# A helical minibinder against the Microvirga DUF6894 protein

This site posed a problem of mixed chemistry. Nonpolar side chains from a helix and the neighbouring strands formed a patch bordered by aspartates and glutamates, with arginines among them. A binder had to cover the patch without burying the surrounding charges unpaired.

The target was a DUF6894 domain-containing protein from Microvirga, possibly a single domain of it: MPRYYFHVIDGRSIIDNEGAELAGLRQARVEAIQLAGAILRDEGDTFWKGEQWHMNVTDASGRSVLKLHFSADDQGIAPDEDREIETLA

The starting design was an 88-residue minibinder: MNLEEKFDEIIRKIDELGEGEEIERVKYLINKLKGRALKSKHLFRIRYLSEKTIQRIDDIKAKGNYSKDEVLREANEFLIKLKRTLAQ

Computed backbone of the complex, before any changes:
Amino acid sequence: MPRYYFHVIDGRSIIDNEGAELAGLRQARVEAIQLAGAILRDEGDTFWKGEQWHMNVTDASGRSVLKLHFSADDQGIAPDEDREIETLA
Amino acid sequence: MNLEEKFDEIIRKIDELGEGEEIERVKYLINKLKGRALKSKHLFRIRYLSEKTIQRIDDIKAKGNYSKDEVLREANEFLIKLKRTLAQ
């Protein structure tokens, strides 16, 4: 079975030296999403401290086969004023 | 570093803080959970958590004027996330 490596970059590189054997690229995509979801859930209170977050999945030759990018654009208070000011009134 | 070495590295960085009840408690808990972590089905998540914690502690220590409480706060966050991961 092919082996895939799940590297995370969130200000610094977190290199996966061990990887996992998966059936193929489709399974690697599922694993990437599941891992990203778990990380984001755990880091919800600290995610905003980094500029960009992404995952690079590579095969055994080091070739990148998948990249995931997450970012957020915190607009502050101005875009949410309607909830607090009752613009419907 | 492999996952066991990352756990040992975190413990060592906390031991470098010196003596203290909280210091000893955190080192004990991390070491107690290491065996379960090494056998967990969530190894990618635990590898990520461990490396991120090492990096955060190193960043704190590099600031020249850090407190022990800053490092212990990161270690406690690691324990919270680790316990959550192991419960799943």

All structures and binding changes described here were computed, not measured. At each step a script made one or two swaps in the working design, the best variant up to that point.

## Helix 3 and its neighbours on helix 4

Step 1 was Arg45Leu. On the binder's helix 3, Arg45 had rested against target Ala38 and formed a salt bridge with Asp42, while lying near the like charge of target Arg41. With the swap in place, the binder was predicted to bind about as well, and the working design did not change. Leucine touched target Ala38 and Ile39, so added nonpolar contact and relief from repulsion may have offset the lost bridge.

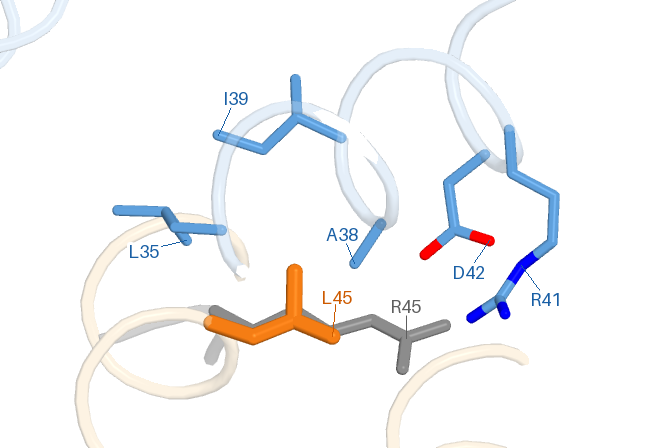
Arg45Leu, with the old side chain in gray, the new one in orange, and target Leu35, Ala38, Ile39, Arg41 and Asp42 in blue. Here and below, any dashes link polar atoms that lie close in one sampled model; some don't hold up in repeat predictions, and the text doesn't count them.

Step 2 combined Arg45Ala + Tyr48Lys. Binder Tyr48, a turn along from Arg45, had lain against target Val8, Ile14 and Ile39 and hydrogen-bonded to Asp10. For this variant the predicted affinity fell sharply, and the pair was dropped. The binder could no longer be placed reliably. Putting a charge over the nonpolar patch was a plausible cause, but the effects of the two swaps could not be separated.

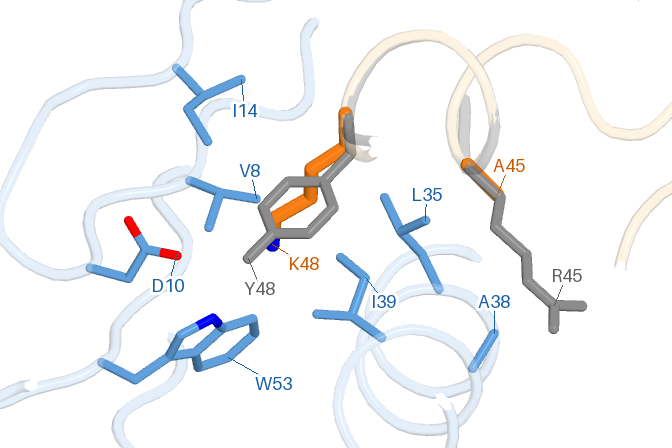
Arg45Ala + Tyr48Lys laid onto the earlier design's pose, near target Val8, Asp10, Ile14, Ala38 and Ile39.

Step 3 was Gln55Tyr + Glu77Ala. Binder Gln55 had touched target Arg12, while Glu77 on helix 4 had no consistent partner. After these swaps the binder was expected to bind as before, and neither was kept. Tyrosine reached target Ile14 as well as Arg12, with no evident net benefit.

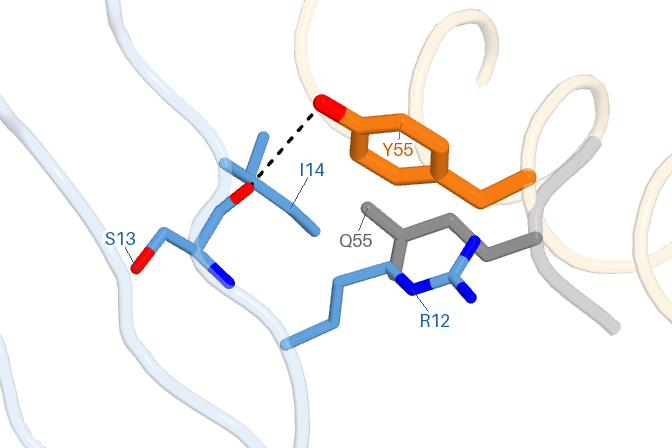
Gln55Tyr beside target Arg12, Ser13 and Ile14.

Step 4, Tyr48Ile, replaced only the tyrosine that had spanned target Val8, Ile14 and Ile39 and bonded to Asp10. With isoleucine there, modelled binding was worse, so Tyr48 stayed. The variant's position on the target was uncertain. Nonpolar character alone was apparently insufficient, perhaps because isoleucine lacks both the ring's reach and its hydroxyl.

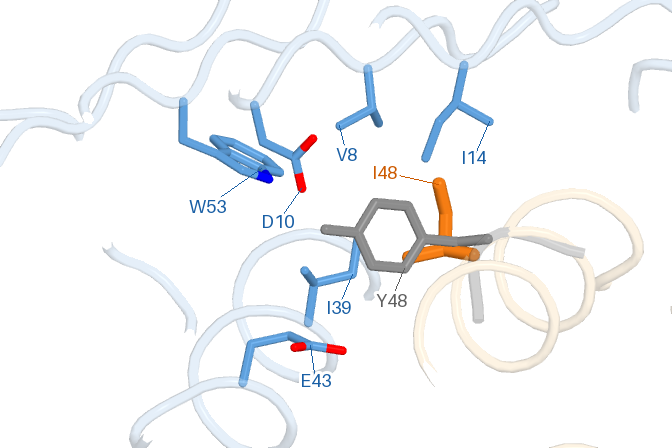
Tyr48Ile with target Val8, Asp10, Ile14, Ile39, Glu43 and Trp53.

Step 5 was Arg47Asn + Lys81His. Binder Arg47 had formed salt bridges with target Asp16 and Glu18, and binder Lys81 had leaned on target Asp42 while pairing with Glu43. Computed affinity declined, and both swaps were discarded. No dependable arrangement of the complex emerged. Losing positive charges opposite the acidic rim was a likely cause, though neither swap could be blamed individually.

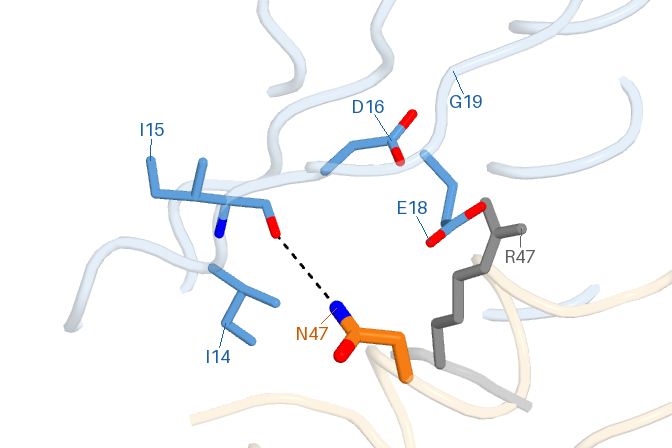
Arg47Asn near target Ile14, Asp16, Glu18 and Gly19.

## The patch around target Phe6 and Leu35

Step 6 was Phe44Leu. The binder's phenylalanine had made broad contact with target Phe6, Asp16, Gly19, Ala20 and Leu35. After the swap the binder was predicted to bind more tightly, and Leu44 entered the working design. Leucine kept only the contact with target Phe6, so the gain did not come from touching more. The rigid ring may have been too bulky for this spot, with leucine letting the helix settle more comfortably.

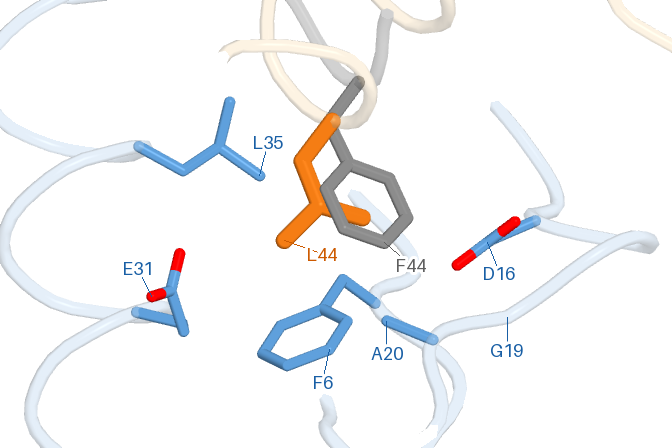
Phe44Leu among target Phe6, Asp16, Gly19, Ala20, Glu31 and Leu35.

Step 7, Leu44His, exchanged that leucine against target Phe6 for a polar ring. With histidine in place, the binder was expected to bind less well, and leucine was retained. Histidine touched target Phe6, Gly19, Ala20, Glu31 and Leu35. As with phenylalanine, a wider footprint did not help, and partly burying polar nitrogens probably carried its own cost.

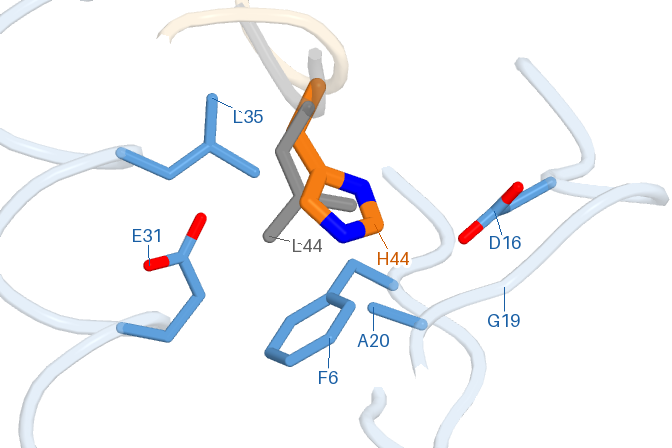
Leu44His with target Phe6, Gly19, Ala20, Glu31 and Leu35.

Step 8 was Arg45Pro. In the working design, binder Arg45 still touched target Ala38 but no longer bridged to Asp42. The variant's predicted affinity improved, and Pro45 was carried forward with Leu44. Proline sat against target Leu35 and Ala38, and binder Arg84 came into contact with target Arg41 despite their like charges. Reaching Leu35, which leucine had not done in step 1, may have helped. Proline is also generally better tolerated near the start of a helix than in its middle.

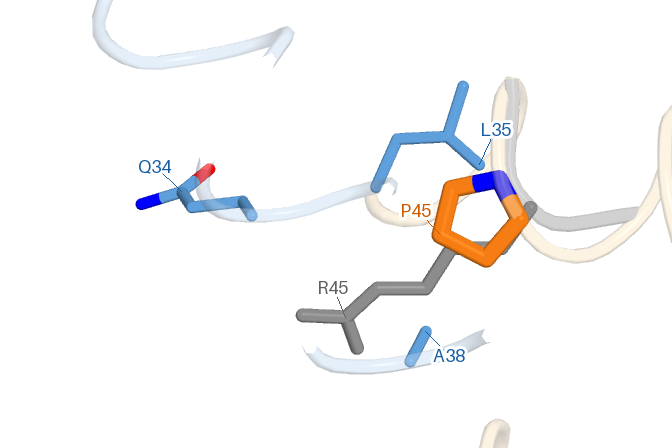
Arg45Pro facing target Gln34, Leu35 and Ala38.

## The polar rim

Step 9, Lys81Phe, changed the helix 4 lysine that had lain along target Asp42 and paired with Glu43. After this swap, modelled binding was far looser, and Lys81 stayed. Phenylalanine still touched Asp42 but could not form the salt bridge, and a new hydrogen bond from the backbone of binder Leu3 to target Glu18 did not compensate. This acidic stretch appeared to favor a positive partner, consistent with step 5.

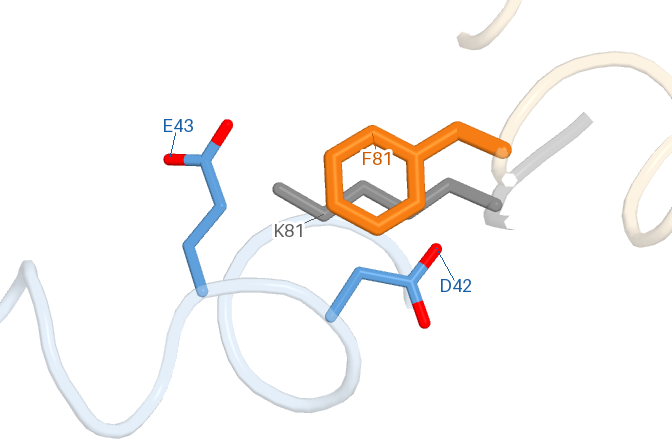
Lys81Phe next to target Asp42 and Glu43.

Step 10 was Thr85Val, a turn further along helix 4, where threonine had hydrogen-bonded to target Arg41. With valine in place, the binder was predicted to bind worse, and the swap was set aside. Valine only grazed target Asp42. Because it has nearly threonine's shape, with a methyl in place of the hydroxyl, the missing hydrogen bond was the likely reason.

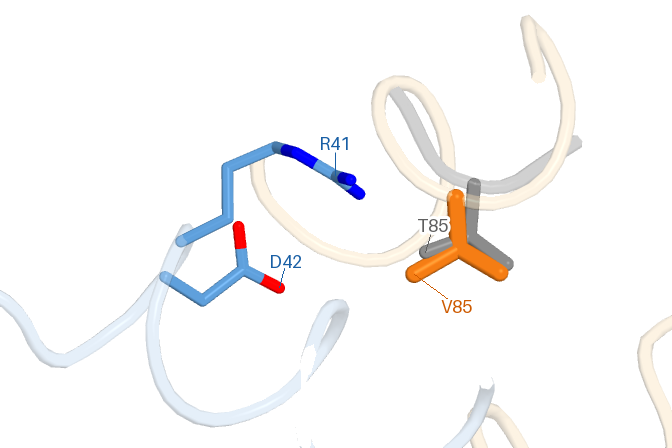
Thr85Val beside target Arg41 and Asp42.

Step 11 was Gln55His, at a helix 3 glutamine that by then rested on target Ile14. Computed affinity dropped steeply, and glutamine remained. Histidine kept that contact, but binder Glu51 and Lys52 both lost theirs with Ile14. Lys52 gained a bridge to target Glu43, and binder Gln88 met target Arg41 as binder Arg84 drew away from that charge. This suggested a wider shift of the interface, though the tolerance of tyrosine in step 3 argued against ring size alone as the cause.

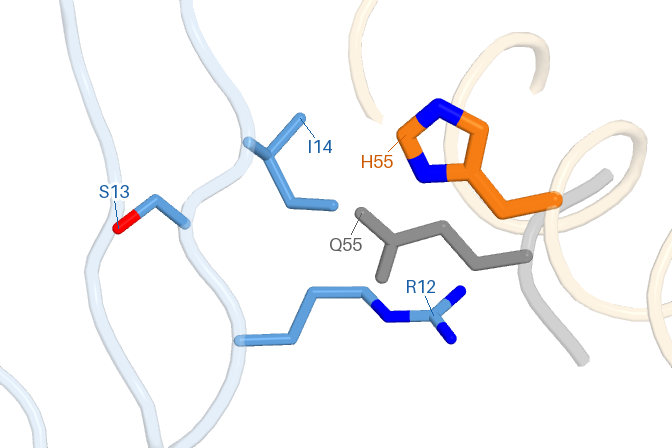
Gln55His with target Arg12, Ser13 and Ile14.

## The binder's termini and the Phe6 contact

Step 12, Asn2His, altered a loop residue at the binder's N terminus that had only brushed target Glu18. After the swap, expected binding was about the same, and the working design stood. Histidine made equally marginal contact, probably too little to matter.

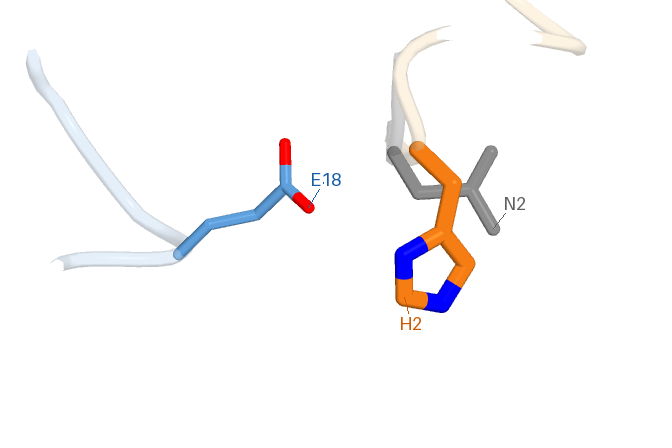
Asn2His near target Glu18.

Step 13 was Leu3Asp, on binder helix 1, where leucine had also just reached target Glu18. With aspartate there, the binder was modelled as binding much as before, and the swap was not adopted. The new side chain had no lasting target contact, which may have spared it repulsion from the acidic loop.

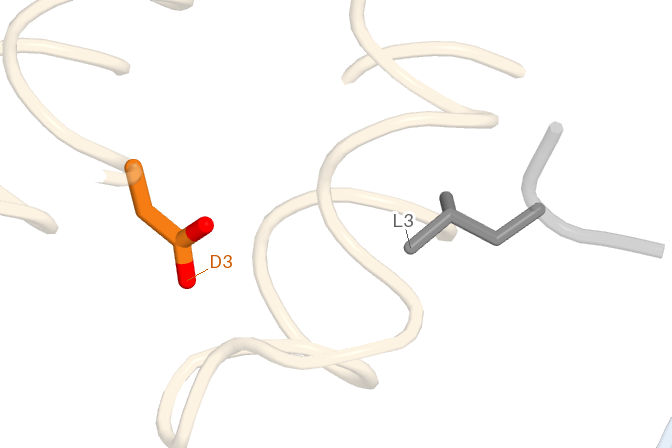
Leu3Asp, with the old binder laid onto the new pose and no target residue near enough to draw.

Step 14, Leu44Ala, shortened the binder side chain that lay against target Phe6. Predicted affinity declined greatly, so Leu44 was kept. Alanine touched target Leu35 but lost Phe6, likely leaving the space underfilled. Together with the phenylalanine and histidine variants, this pointed to a preference for a medium-sized aliphatic group.

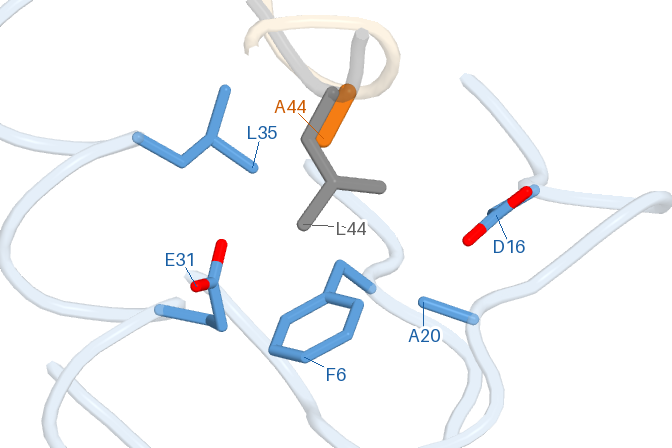
Leu44Ala among target Phe6, Asp16, Ala20, Glu31 and Leu35.

Step 15 was Gln88Ser, at the binder's C terminus, where glutamine had made glancing contact with target Arg41. After the swap the binder was expected to bind as before, and the working design was unchanged. Serine likewise skimmed Arg41, suggesting that this position contributed little.

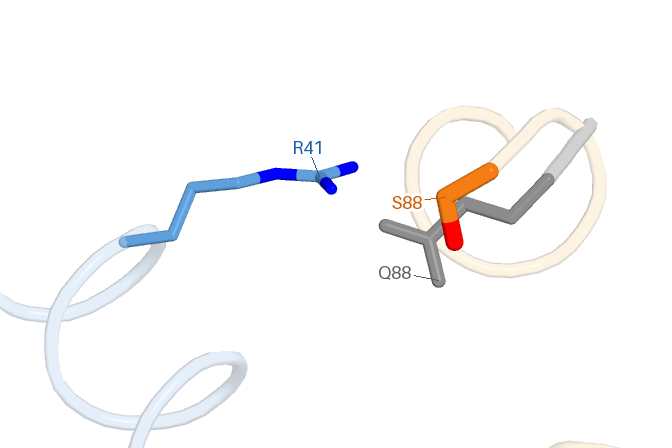
Gln88Ser beside target Arg41.

## The helix 3 face and its periphery

Step 16 combined Pro45Tyr + Glu51Ala. Binder Pro45 had touched target Leu35 and Ala38, and binder Glu51 had touched target Ile14. With both swaps in place, the binder was predicted to bind better, and both joined the working design. Tyrosine covered target Leu35, Ala38, Ile39 and Asp42 and hydrogen-bonded to Asp42. Alanine kept the Ile14 contact, while binder Arg84 stopped resting against target Arg41.

Tyrosine plausibly suited a helix surface that ran from nonpolar to acidic, and alanine removed a negative charge facing an acid-rich target. Neither swap was tried alone, so the gain belonged to the pair.

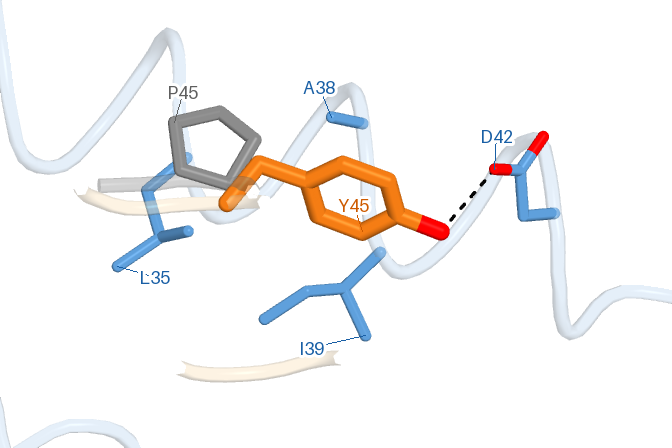
Pro45Tyr against target Leu35, Ala38, Ile39 and Asp42.

Step 17 was Gln55Phe. Binder Gln55 now lay against target Arg12 and Ile14 and hydrogen-bonded to the backbone of Ser13. For this variant, computed affinity fell a long way, and glutamine stayed. Phenylalanine touched Arg12 and Ile14 without the hydrogen bond. Binder Ala51 left Ile14, and the bridges from binder Arg47 to target Asp16 and from binder Arg56 to target Glu43 broke. New ones, from binder Lys34 to target Glu18 and binder Lys52 to target Glu43, did not make up for this.

As with histidine, the ring seemed to disturb the seating of the helix. Tyrosine may have escaped a penalty because it was tried in an earlier design that sat differently.

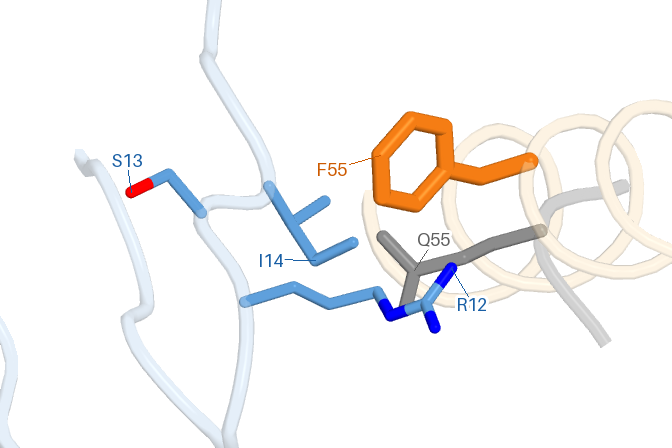
Gln55Phe alongside target Arg12, Ser13 and Ile14.

Step 18, Glu77Ile, changed a helix 4 residue with no regular partner on the target. After the swap, modelled binding was essentially unchanged, and it was not carried forward. Isoleucine found no stable contact either, consistent with a position outside the interface.

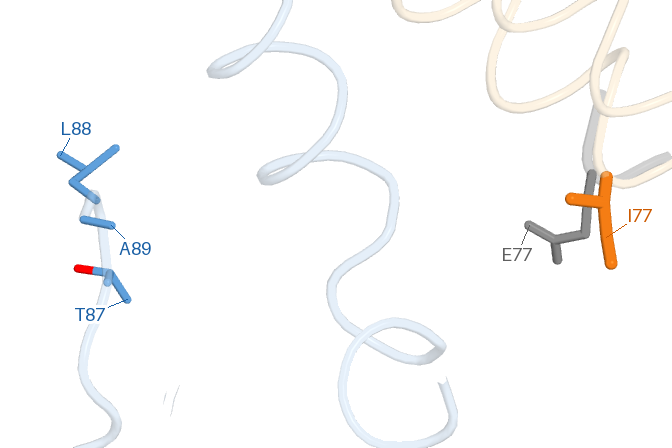
Glu77Ile with target Thr87, Leu88 and Ala89.

Step 19 was Leu3Arg, at the helix 1 leucine that lightly touched target Glu18. With arginine in place, the binder was predicted to bind worse, and leucine was retained. Arginine made no persistent contact with the target, and the contacts did not explain the decline.

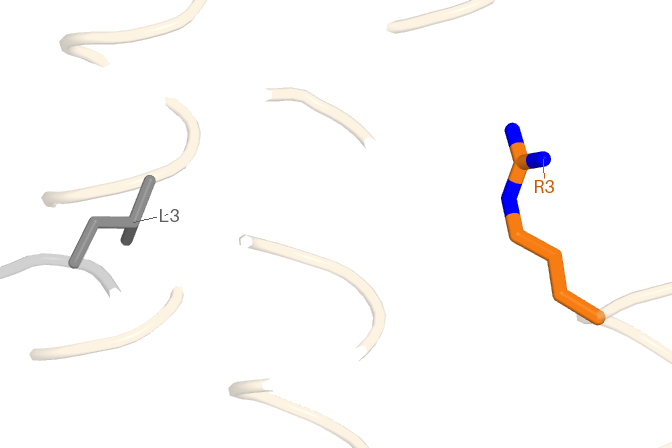
Leu3Arg, with the old binder laid onto the new pose and no target residue close enough to show.

## The whole interface

The best design of the series came from step 16. It differed from the start by Phe44Leu + Arg45Tyr + Glu51Ala and ranked far above it in predicted binding, with a confidently modelled interface.

Its sequence was: MNLEEKFDEIIRKIDELGEGEEIERVKYLINKLKGRALKSKHLLYIRYLSAKTIQRIDDIKAKGNYSKDEVLREANEFLIKLKRTLAQ

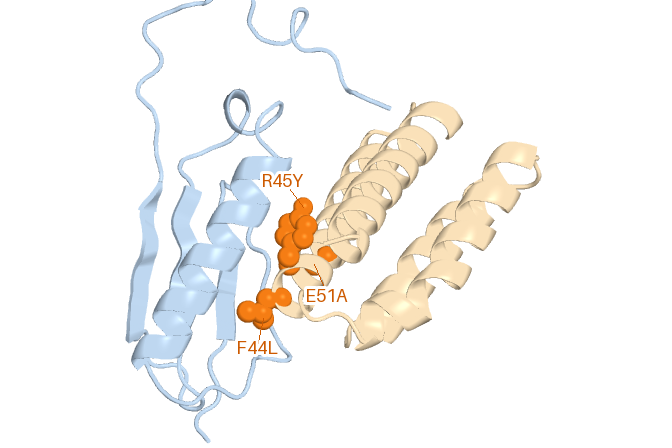
The final complex, with the target in pale blue, the binder in pale orange and the side chains that differ from the start as orange spheres.

The predictions favored a helix 3 face fitted closely to the nonpolar patch. Binder position 44 did best with a medium aliphatic side chain against target Phe6. Tyrosines at 45 and 48 covered the target surface from Leu35 and Ala38 across Ile39 to Val8 and Ile14, with a small alanine at 51, although Tyr45 and Ala51 were supported only as a pair. Position 55 favored glutamine, whose flexible amide could reach the backbone of target Ser13.

Around the patch, the predictions favored complementary polar groups. Binder Arg47 paired with target Asp16 and Glu18, binder Lys81 paired with target Glu43, and threonine was preferred over valine at binder position 85. Binder Lys6, Lys52, Arg56, Asp59 and Arg84 bridged to target Glu18, Asp10, Glu43, Arg12 and Asp42 respectively, but were never varied.

The changes to avoid, on these predictions, were a ring or a very small side chain at 44, loss of the tyrosine at 48, histidine or phenylalanine at 55, and loss of the positive charge at 81. Swaps at binder positions 2, 3, 77 and 88 offered no predicted gain, and arginine at 3 was unfavorable even though the target was rich in acids.